Designing a minibinder against T cell receptor alpha variable 9-2

A tyrosine near the start of the chain marks this site on T cell receptor alpha variable 9-2. A leucine-rich helix follows it, and the target's strands offer further hydrophobic side chains. All structures and outcomes here are predicted by computation, and none has been measured.

Target sequence: MNYSPGLVSLILLLLGRTRGDSVTQMEGPVTLSEEAFLTINCTYTATGYPSLFWYVQYPGEGLQLLLKATKADDKGSNKGFEATYRKETTSFHLEKGSVQVSDSAVYFCALS

Starting binder, 75 residues: SSNKKLIAMKKLENGYELFILAVDNKFELALLKDGKQKKEITIKMAKSLSDSEILSKIEKAIDKFEKFIEEKANQ

Structure prediction before any mutation:
Amino acid sequence: MNYSPGLVSLILLLLGRTRGDSVTQMEGPVTLSEEAFLTINCTYTATGYPSLFWYVQYPGEGLQLLLKATKADDKGSNKGFEATYRKETTSFHLEKGSVQVSDSAVYFCALS
Amino acid sequence: SSNKKLIAMKKLENGYELFILAVDNKFELALLKDGKQKKEITIKMAKSLSDSEILSKIEKAIDKFEKFIEEKANQ
């Protein structure tokens, strides 16, 4: 860890992000084996009704949107990935049943 | 120690989105529109830089993104 937790708090303040809205992503494997089932957990805390998003970054590439859900009970899907907006558990877990080596990437959960 | 971590995401003007990622000794600021990255600015966290100096560099990078957004709106 090459930065202080205090610096992160200051960055959030700079952006006007002092409200309680947040996501917590459990770190999933960056490197994947073929045909494995993948789940990357995401839970959130928000005031109001956020949209939820998964972004992906493949090696050497920029960030791109993978999928989104705009309201409770919506399911986003793309490239065999799915995530369901679950208000009862405040979660948006990313799942794929048959991963490929080409799915090796960094995945990010976000809200807005 | 090489894991990227999403620090913040914020909506900007005209449908742009700002992402701030932390990786190793760096912050990577990405500007996206329509789910695709359009620009990136990297800020290195050298031991000689204070938190306020790093914040100033982040603020200047955001200013550059806002100017880019304004330029695109005028094209």

Each round changes the binder and compares it with the reference, the best design so far.

1. Problem: K11T and G35N alter Lys11, which grazes target Ser112, and loop residue Gly35, which shares a backbone hydrogen bond with target Leu65. Is predicted affinity enhanced? Solution: No, it is diminished, and the reference stays. Thr11 still grazes Ser112, while Asn35 rests against Leu65 without the bond. The loop may need glycine's flexibility to make it.

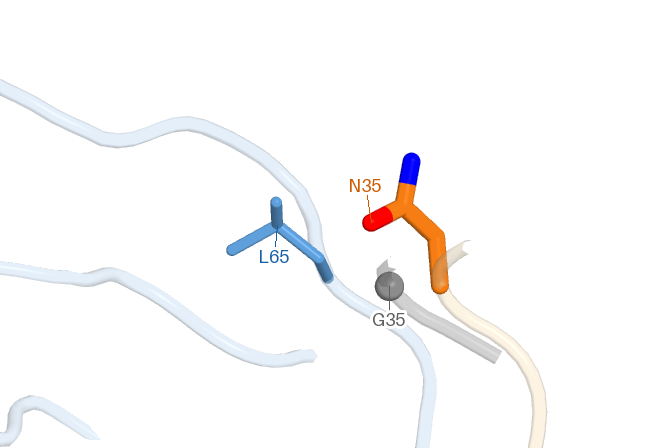
G35N beside target Leu65, with the old side chain gray, the new one orange and target residues blue. Only one of the repeated predictions is pictured each time, with dashes for its possible hydrogen bonds; some don't hold up in repeat predictions, and the text doesn't count them.

2. Problem: L55F and E59D alter the binder's helix, where Leu55 lies against target Leu7, Leu10 and Ile11, and Glu59 against Leu14. Briefly, please, what is the expected effect? Solution: Weaker binding, so neither is kept. Phe55 shifts to Leu10 and Leu14, leaving Leu7 and Ile11, while Asp59 retains Leu14. A rigid ring may fit this helical face less well than leucine.

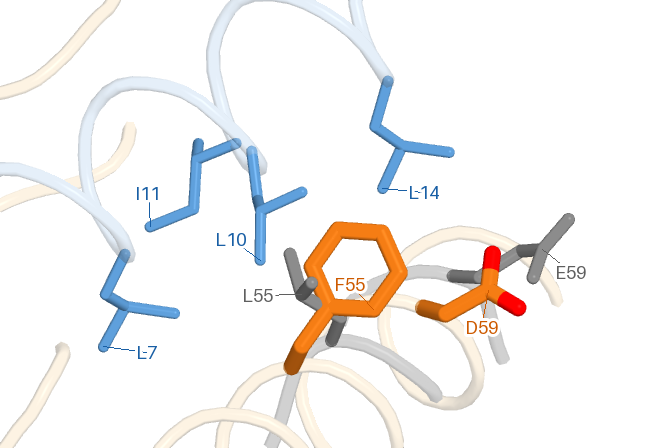
L55F and E59D with target Leu7, Leu10, Ile11 and Leu14.

3. Problem: M9W, A22Y, G35A and D51F come together. Met9 contacts target Arg17, Phe53 and Ser112; Ala22, Gly35 and Asp51 meet target Tyr3, Leu65 and Leu7, respectively. Which way does predicted binding move? Solution: Sharply downward, and the set is dropped. No reliable bound arrangement emerges. The added aromatic bulk may crowd the interface, but no single change can be blamed.

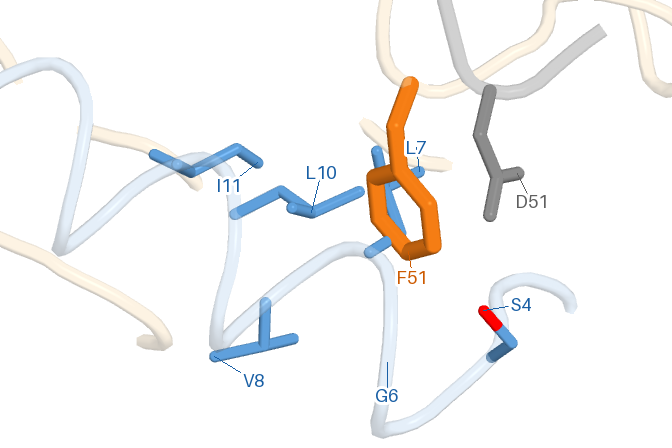
D51F, overlaid on the earlier design's pose, near target Ser4, Leu7 and Leu10.

4. Problem: D24G and I54V shrink Asp24, which brushes target Asn2, and Ile54, which leans on target Leu7. Could you tell me whether affinity improves? Solution: No, predicted affinity is steady, and the reference stays. Both contacts persist, so valine seems large enough to reach Leu7.

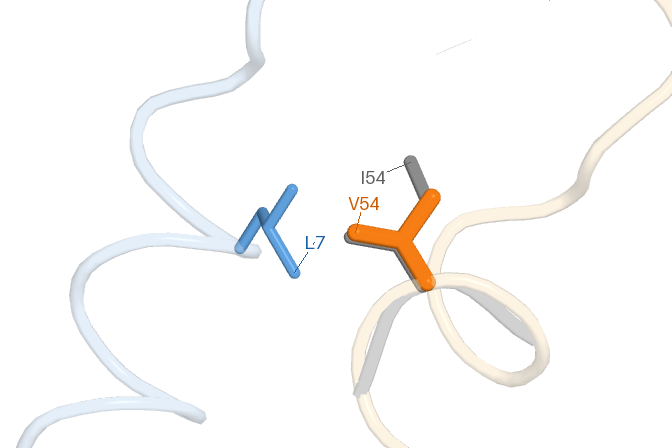
I54V beside target Leu7.

5. Problem: S2L, V23H, D24G and K67E alter Asp24, at the fringe of target Asn2, and three residues without lasting target contact. Where does the variant land? Solution: Above the reference in predicted binding, and all four carry forward. Gly24 makes a backbone hydrogen bond to Asn2, Leu2 skims target Gly28 and Pro29, and His23 and Glu67 stay clear. The bond may help, though D24G brought no gain alongside I54V.

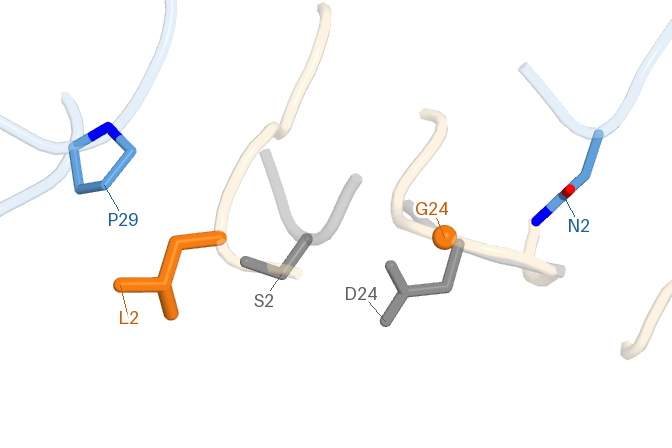
S2L and D24G with target Asn2 and Pro29.

6. Problem: G24D and L55I replace Gly24, bonded to target Asn2, and Leu55, now against target Leu10 and Ile11. How does the pair compare? Solution: It probably matches the reference and is not adopted. Asp24 loses the bond, and binder Glu17 loses one to target Tyr55. Ile55 adds target Leu7, and binder Ile58 reaches target Leu14, so better helix packing may offset the losses.

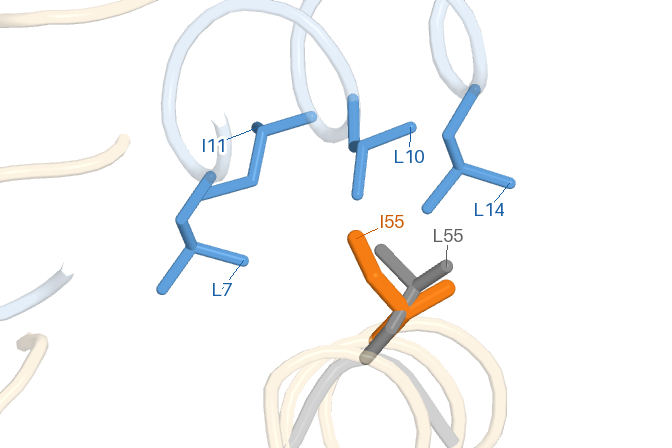
L55I among target Leu7, Leu10, Ile11 and Leu14.

7. Problem: A8D and I58W replace Ala8, which grazes target Leu12, Leu15 and Arg17, and Ile58, which sits on target Ile11. Is predicted affinity enhanced? Solution: No, it is greatly diminished, and both are discarded. Asp8 forms a salt bridge with Arg17 and Trp58 keeps Ile11, but binder Ile7 and Ala22 leave target Tyr3, and binder Phe27 leaves target Leu7. Tryptophan may wedge the surfaces apart, or the new charge may suit its leucine neighbors poorly.

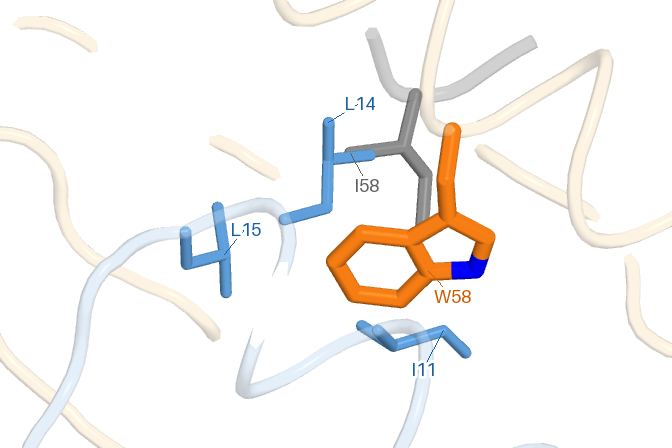
I58W with target Ile11, Leu14 and Leu15.

8. Problem: I20Q and D51P replace Ile20, lightly touching target Ile11 and Leu15, and Asp51, which hydrogen-bonds to target Ser4 and rests on Leu7. In short, what effect is expected? Solution: Much weaker binding, so neither stays. The complex cannot be modelled with confidence. Glutamine brings a polar group to a greasy patch, and proline could disturb the binder's helix; either might be responsible.

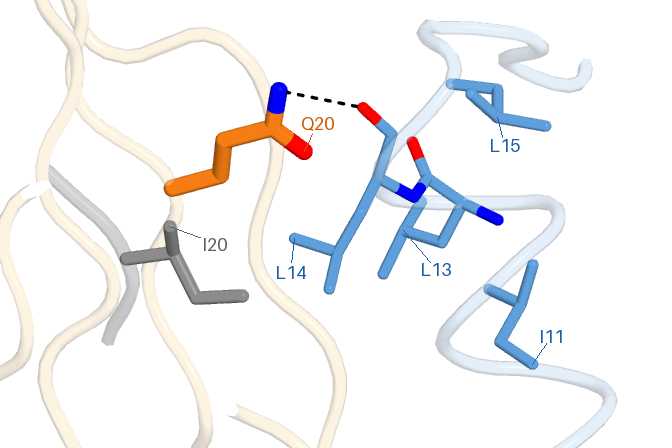
I20Q near target Ile11, Leu14 and Leu15.

9. Problem: K4R and L55F alter Lys4, which hydrogen-bonds to target Gln57 and lies along Phe108, and Leu55, against target Leu10 and Ile11. Which way does predicted binding go? Solution: Downward, leaving the reference in place. Arg4 keeps both contacts, and Phe55 adds target Leu7 and Leu14. The contacts do not explain the decline, though phenylalanine here also accompanied the loss in round 2.

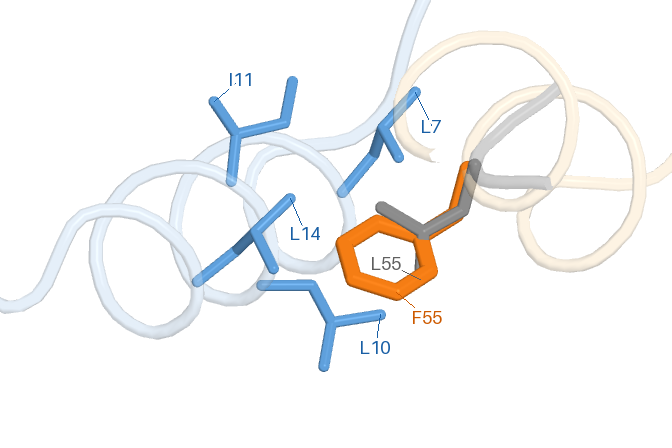
L55F against target Leu7, Leu10, Ile11 and Leu14.

10. Problem: M9I and A46D replace Met9, resting on target Ser112, and Ala46, which has no stable target contact. Would you say affinity improves? Solution: Yes, predicted affinity improves, and both carry forward. Ile9 makes a backbone hydrogen bond to target Arg17, binder Ile58 gains target Leu14, and Asp46 stays clear, though contacts with target Tyr3 and Tyr55 thin. Branched isoleucine may steady the binder's strand, but its share of the gain is unknown.

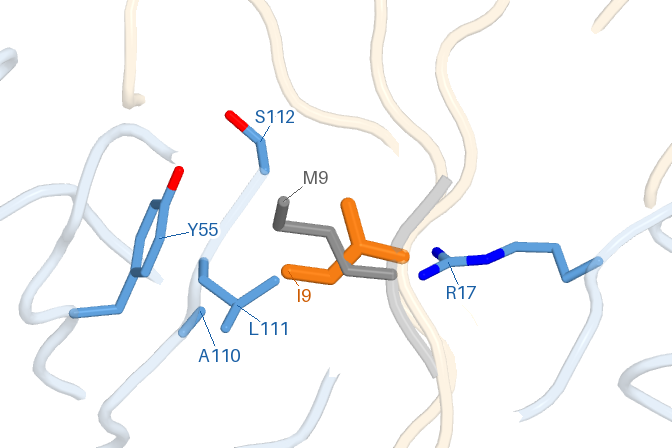
M9I with target Arg17, Ala110 and Ser112.

11. Problem: I9M and G24D restore starting residues in place of Ile9 and Gly24, whose backbones bond to target Arg17 and Asn2, respectively. Where does this variant land? Solution: Below the reference in predicted binding, so it is set aside. Both bonds survive, Met9 adds target Ser112, and Asp24 bonds further to Asn2. The contacts give no explanation, but with G24D part of a neutral pair earlier, suspicion leans toward methionine.

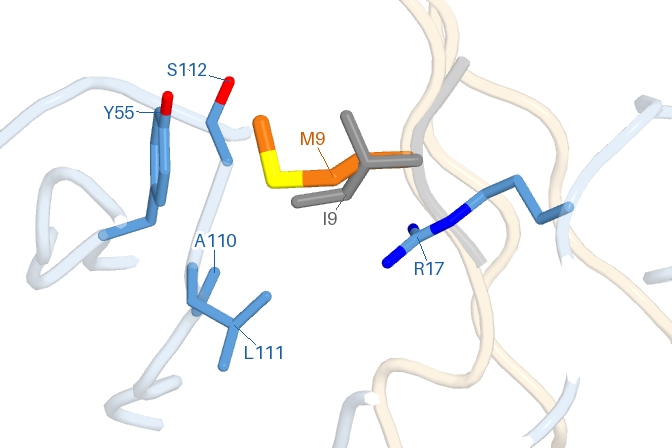
I9M with target Arg17, Ala110 and Ser112.

12. Problem: I9V, D51E, L55F and E59D come together. Ile9 bonds to target Arg17, Asp51 meets target Ser4 and Leu7, Leu55 covers target Leu7, Leu10 and Ile11, and Glu59 meets target Leu14. How does the set compare? Solution: It probably falls far short of the reference and is dropped. Glu51 and Asp59 keep their partners, but Val9 loses the bond and Phe55 again leaves Leu7 and Ile11. Strand and helix may both be less well seated.

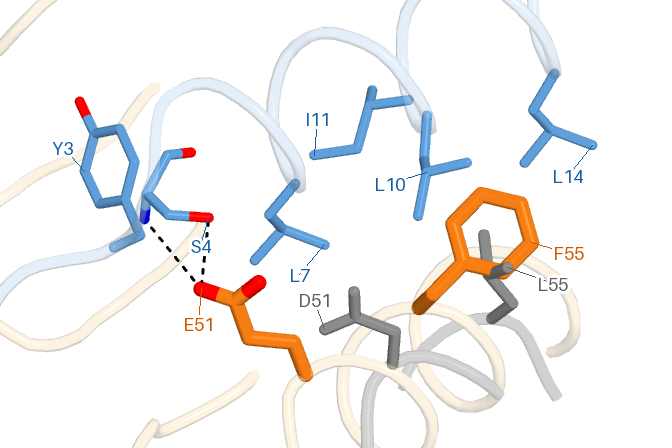
L55F and D51E with target Ser4, Leu7, Leu10, Ile11 and Leu14.

13. Problem: K10M and M45Y replace Lys10, which lies on target Leu15 and hydrogen-bonds to its backbone, and Met45, against target Tyr3. Is predicted affinity enhanced? Solution: No, it is diminished, and neither is kept. Tyr45 adds target Asn2, but Met10 holds Leu15 without the bond. Lysine's amine may matter here, since methionine has no equivalent.

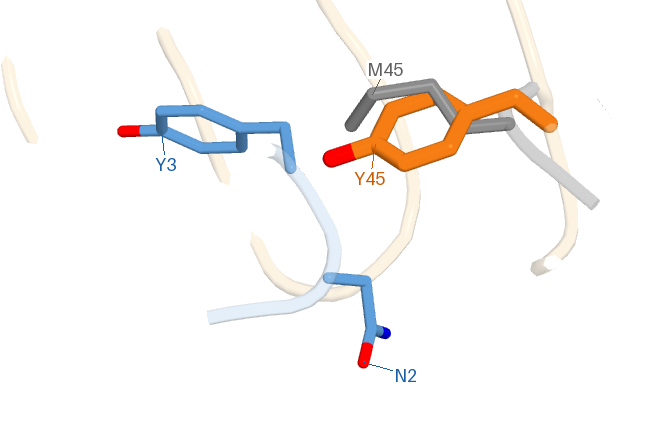
M45Y beside target Asn2 and Tyr3.

14. Problem: L6F, E17A, L21K and E59Q come together. Leu6 and Leu21 press on target Phe108, Glu17 skims target Tyr55, and Glu59 meets target Leu14. A short answer, please: what is expected? Solution: Far weaker binding, and the reference stands. No trustworthy placement is found. Extra bulk and a charge beside Phe108 could spoil that hydrophobic patch, though the causes cannot be separated.

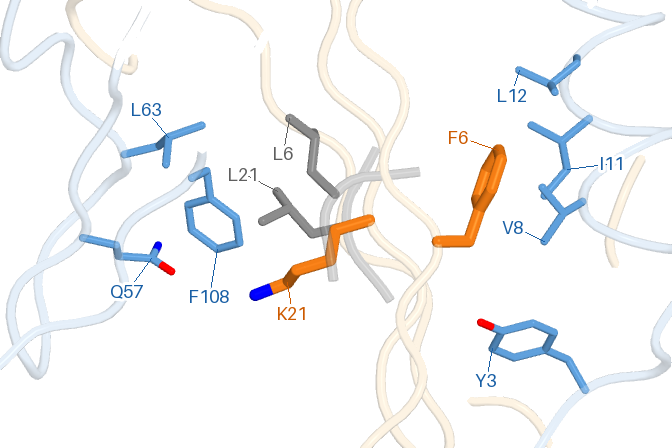
L6F and L21K, overlaid on the earlier design's pose, near target Gln57, Leu63 and Phe108.

15. Problem: K10I and Q37T replace Lys10, bonded to target Leu15, and Gln37, which touches target Gly62 and bonds to the backbone of Leu63. Which way does predicted binding move? Solution: Downward, so both are dropped. Thr37 preserves its contacts. Ile10 touches Leu15 without bonding, and binder Ile9 loses its bond to target Arg17. As in round 13, a purely hydrophobic residue at 10 seems insufficient.

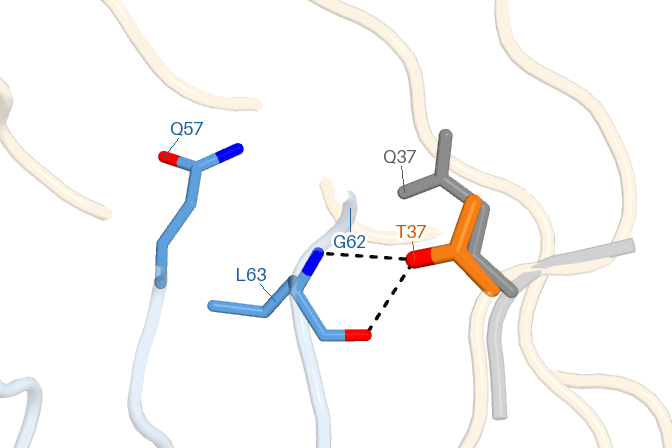
Q37T with target Gln57, Gly62 and Leu63.

16. Problem: S1A, I9V, E17P and L18F come together. Ser1 and Ile9 bond to target Glu27 and Arg17, while Glu17 and Leu18 brush target Tyr55 and Leu15. May I ask whether affinity improves? Solution: No, predicted affinity drops steeply, and none is retained. Val9 settles on target Ala110 and Phe18 on Leu15, but both bonds vanish, as does binder Lys10's bond to Leu15. Proline in mid-strand may distort the binder's sheet.

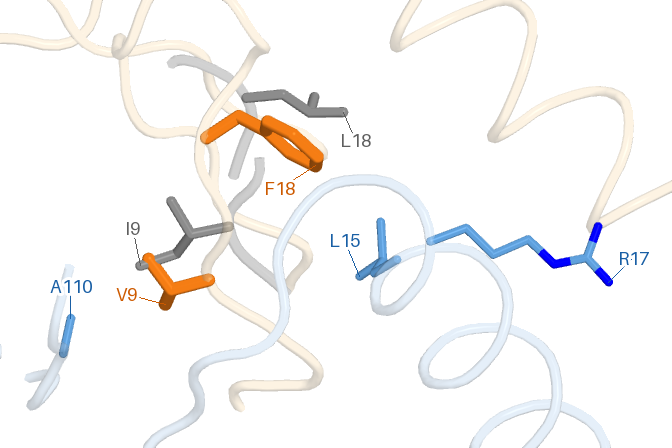
I9V and L18F with target Leu15, Arg17 and Ala110.

17. Problem: K11P and D51V replace Lys11, now without a consistent target contact, and Asp51, which bonds to target Ser4 and rests on Leu7. Where does the variant land? Solution: Above the reference in predicted binding, and both carry forward. Pro11 grazes target Arg17 and Thr18, and Val51 grazes target Leu7 and Leu10. Binder Ile9 trades Arg17 for backbone pairing and packing with target Arg19, which also forms a salt bridge with binder Glu17. This rearrangement may explain the gain, though neither change is tested alone.

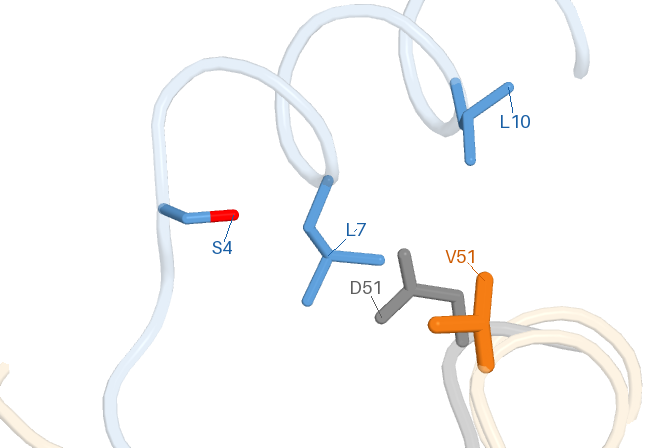
D51V with target Ser4, Leu7 and Leu10.

18. Problem: K4P and I58V replace Lys4, on target Gln57 and Phe108, and Ile58, on target Ile11 and Leu14. How does the pair compare? Solution: It probably underperforms the reference, which stays. Pro4 touches target Val106 and Phe108 but loses the Gln57 bond, and Val58 hardly reaches its partners. Either loss could account for the decline.

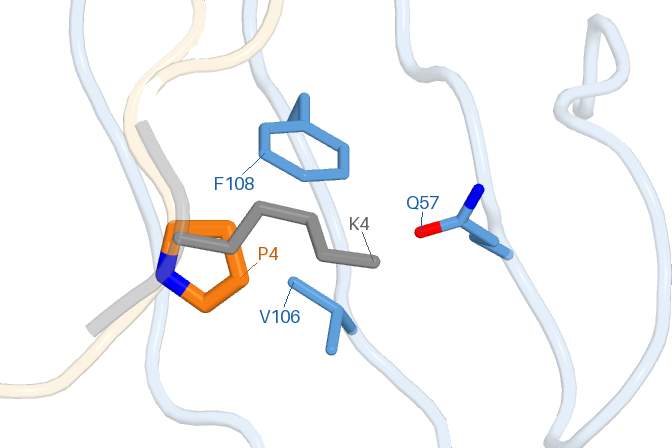
K4P with target Gln57, Val106 and Phe108.

The best design comes from round 17 and carries S2L, M9I, K11P, V23H, D24G, A46D, D51V and K67E. It is predicted to bind far better than the start, with a confidently modelled interface.

Final sequence: SLNKKLIAIKPLENGYELFILAHGNKFELALLKDGKQKKEITIKMDKSLSVSEILSKIEKAIDKFEEFIEEKANQ

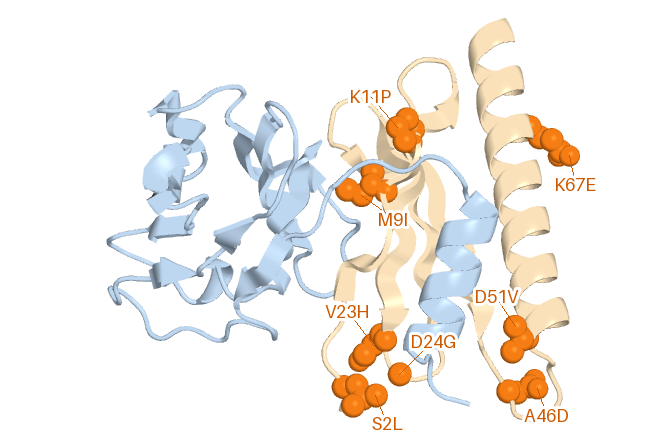
The final complex, with the target pale blue, the binder pale orange and side chains that differ from the start as orange spheres.

What does this target want? The predictions favor hydrophobic cover for its helix, from binder Ile7, Ile20, Phe27, Leu55 and Ile58, with Ala22, Phe27 and Met45 around target Tyr3. Medium aliphatic side chains seem best at binder 55 and 58. On the target's other patch, binder Leu6 and Leu21 meet Phe108, while binder Phe19 and Leu32 cover Tyr55 and Leu63.

The favored polar anchors are binder Lys4 to target Gln57, Lys10 to the target Leu15 backbone, and Glu17 to target Arg19. Backbone bonds come from binder Ile9, Gly24, Gly35 and position 37, where threonine keeps the same contacts as glutamine.

Since changes always come in groups, the cautions are inferences. The predictions disfavor aromatic bulk at binder 9, 55 and 58, valine at 9 and 58, polar or charged residues at 20 and 21, and giving up Lys10 or Gly35. Extra contacts alone do not ensure better predicted binding.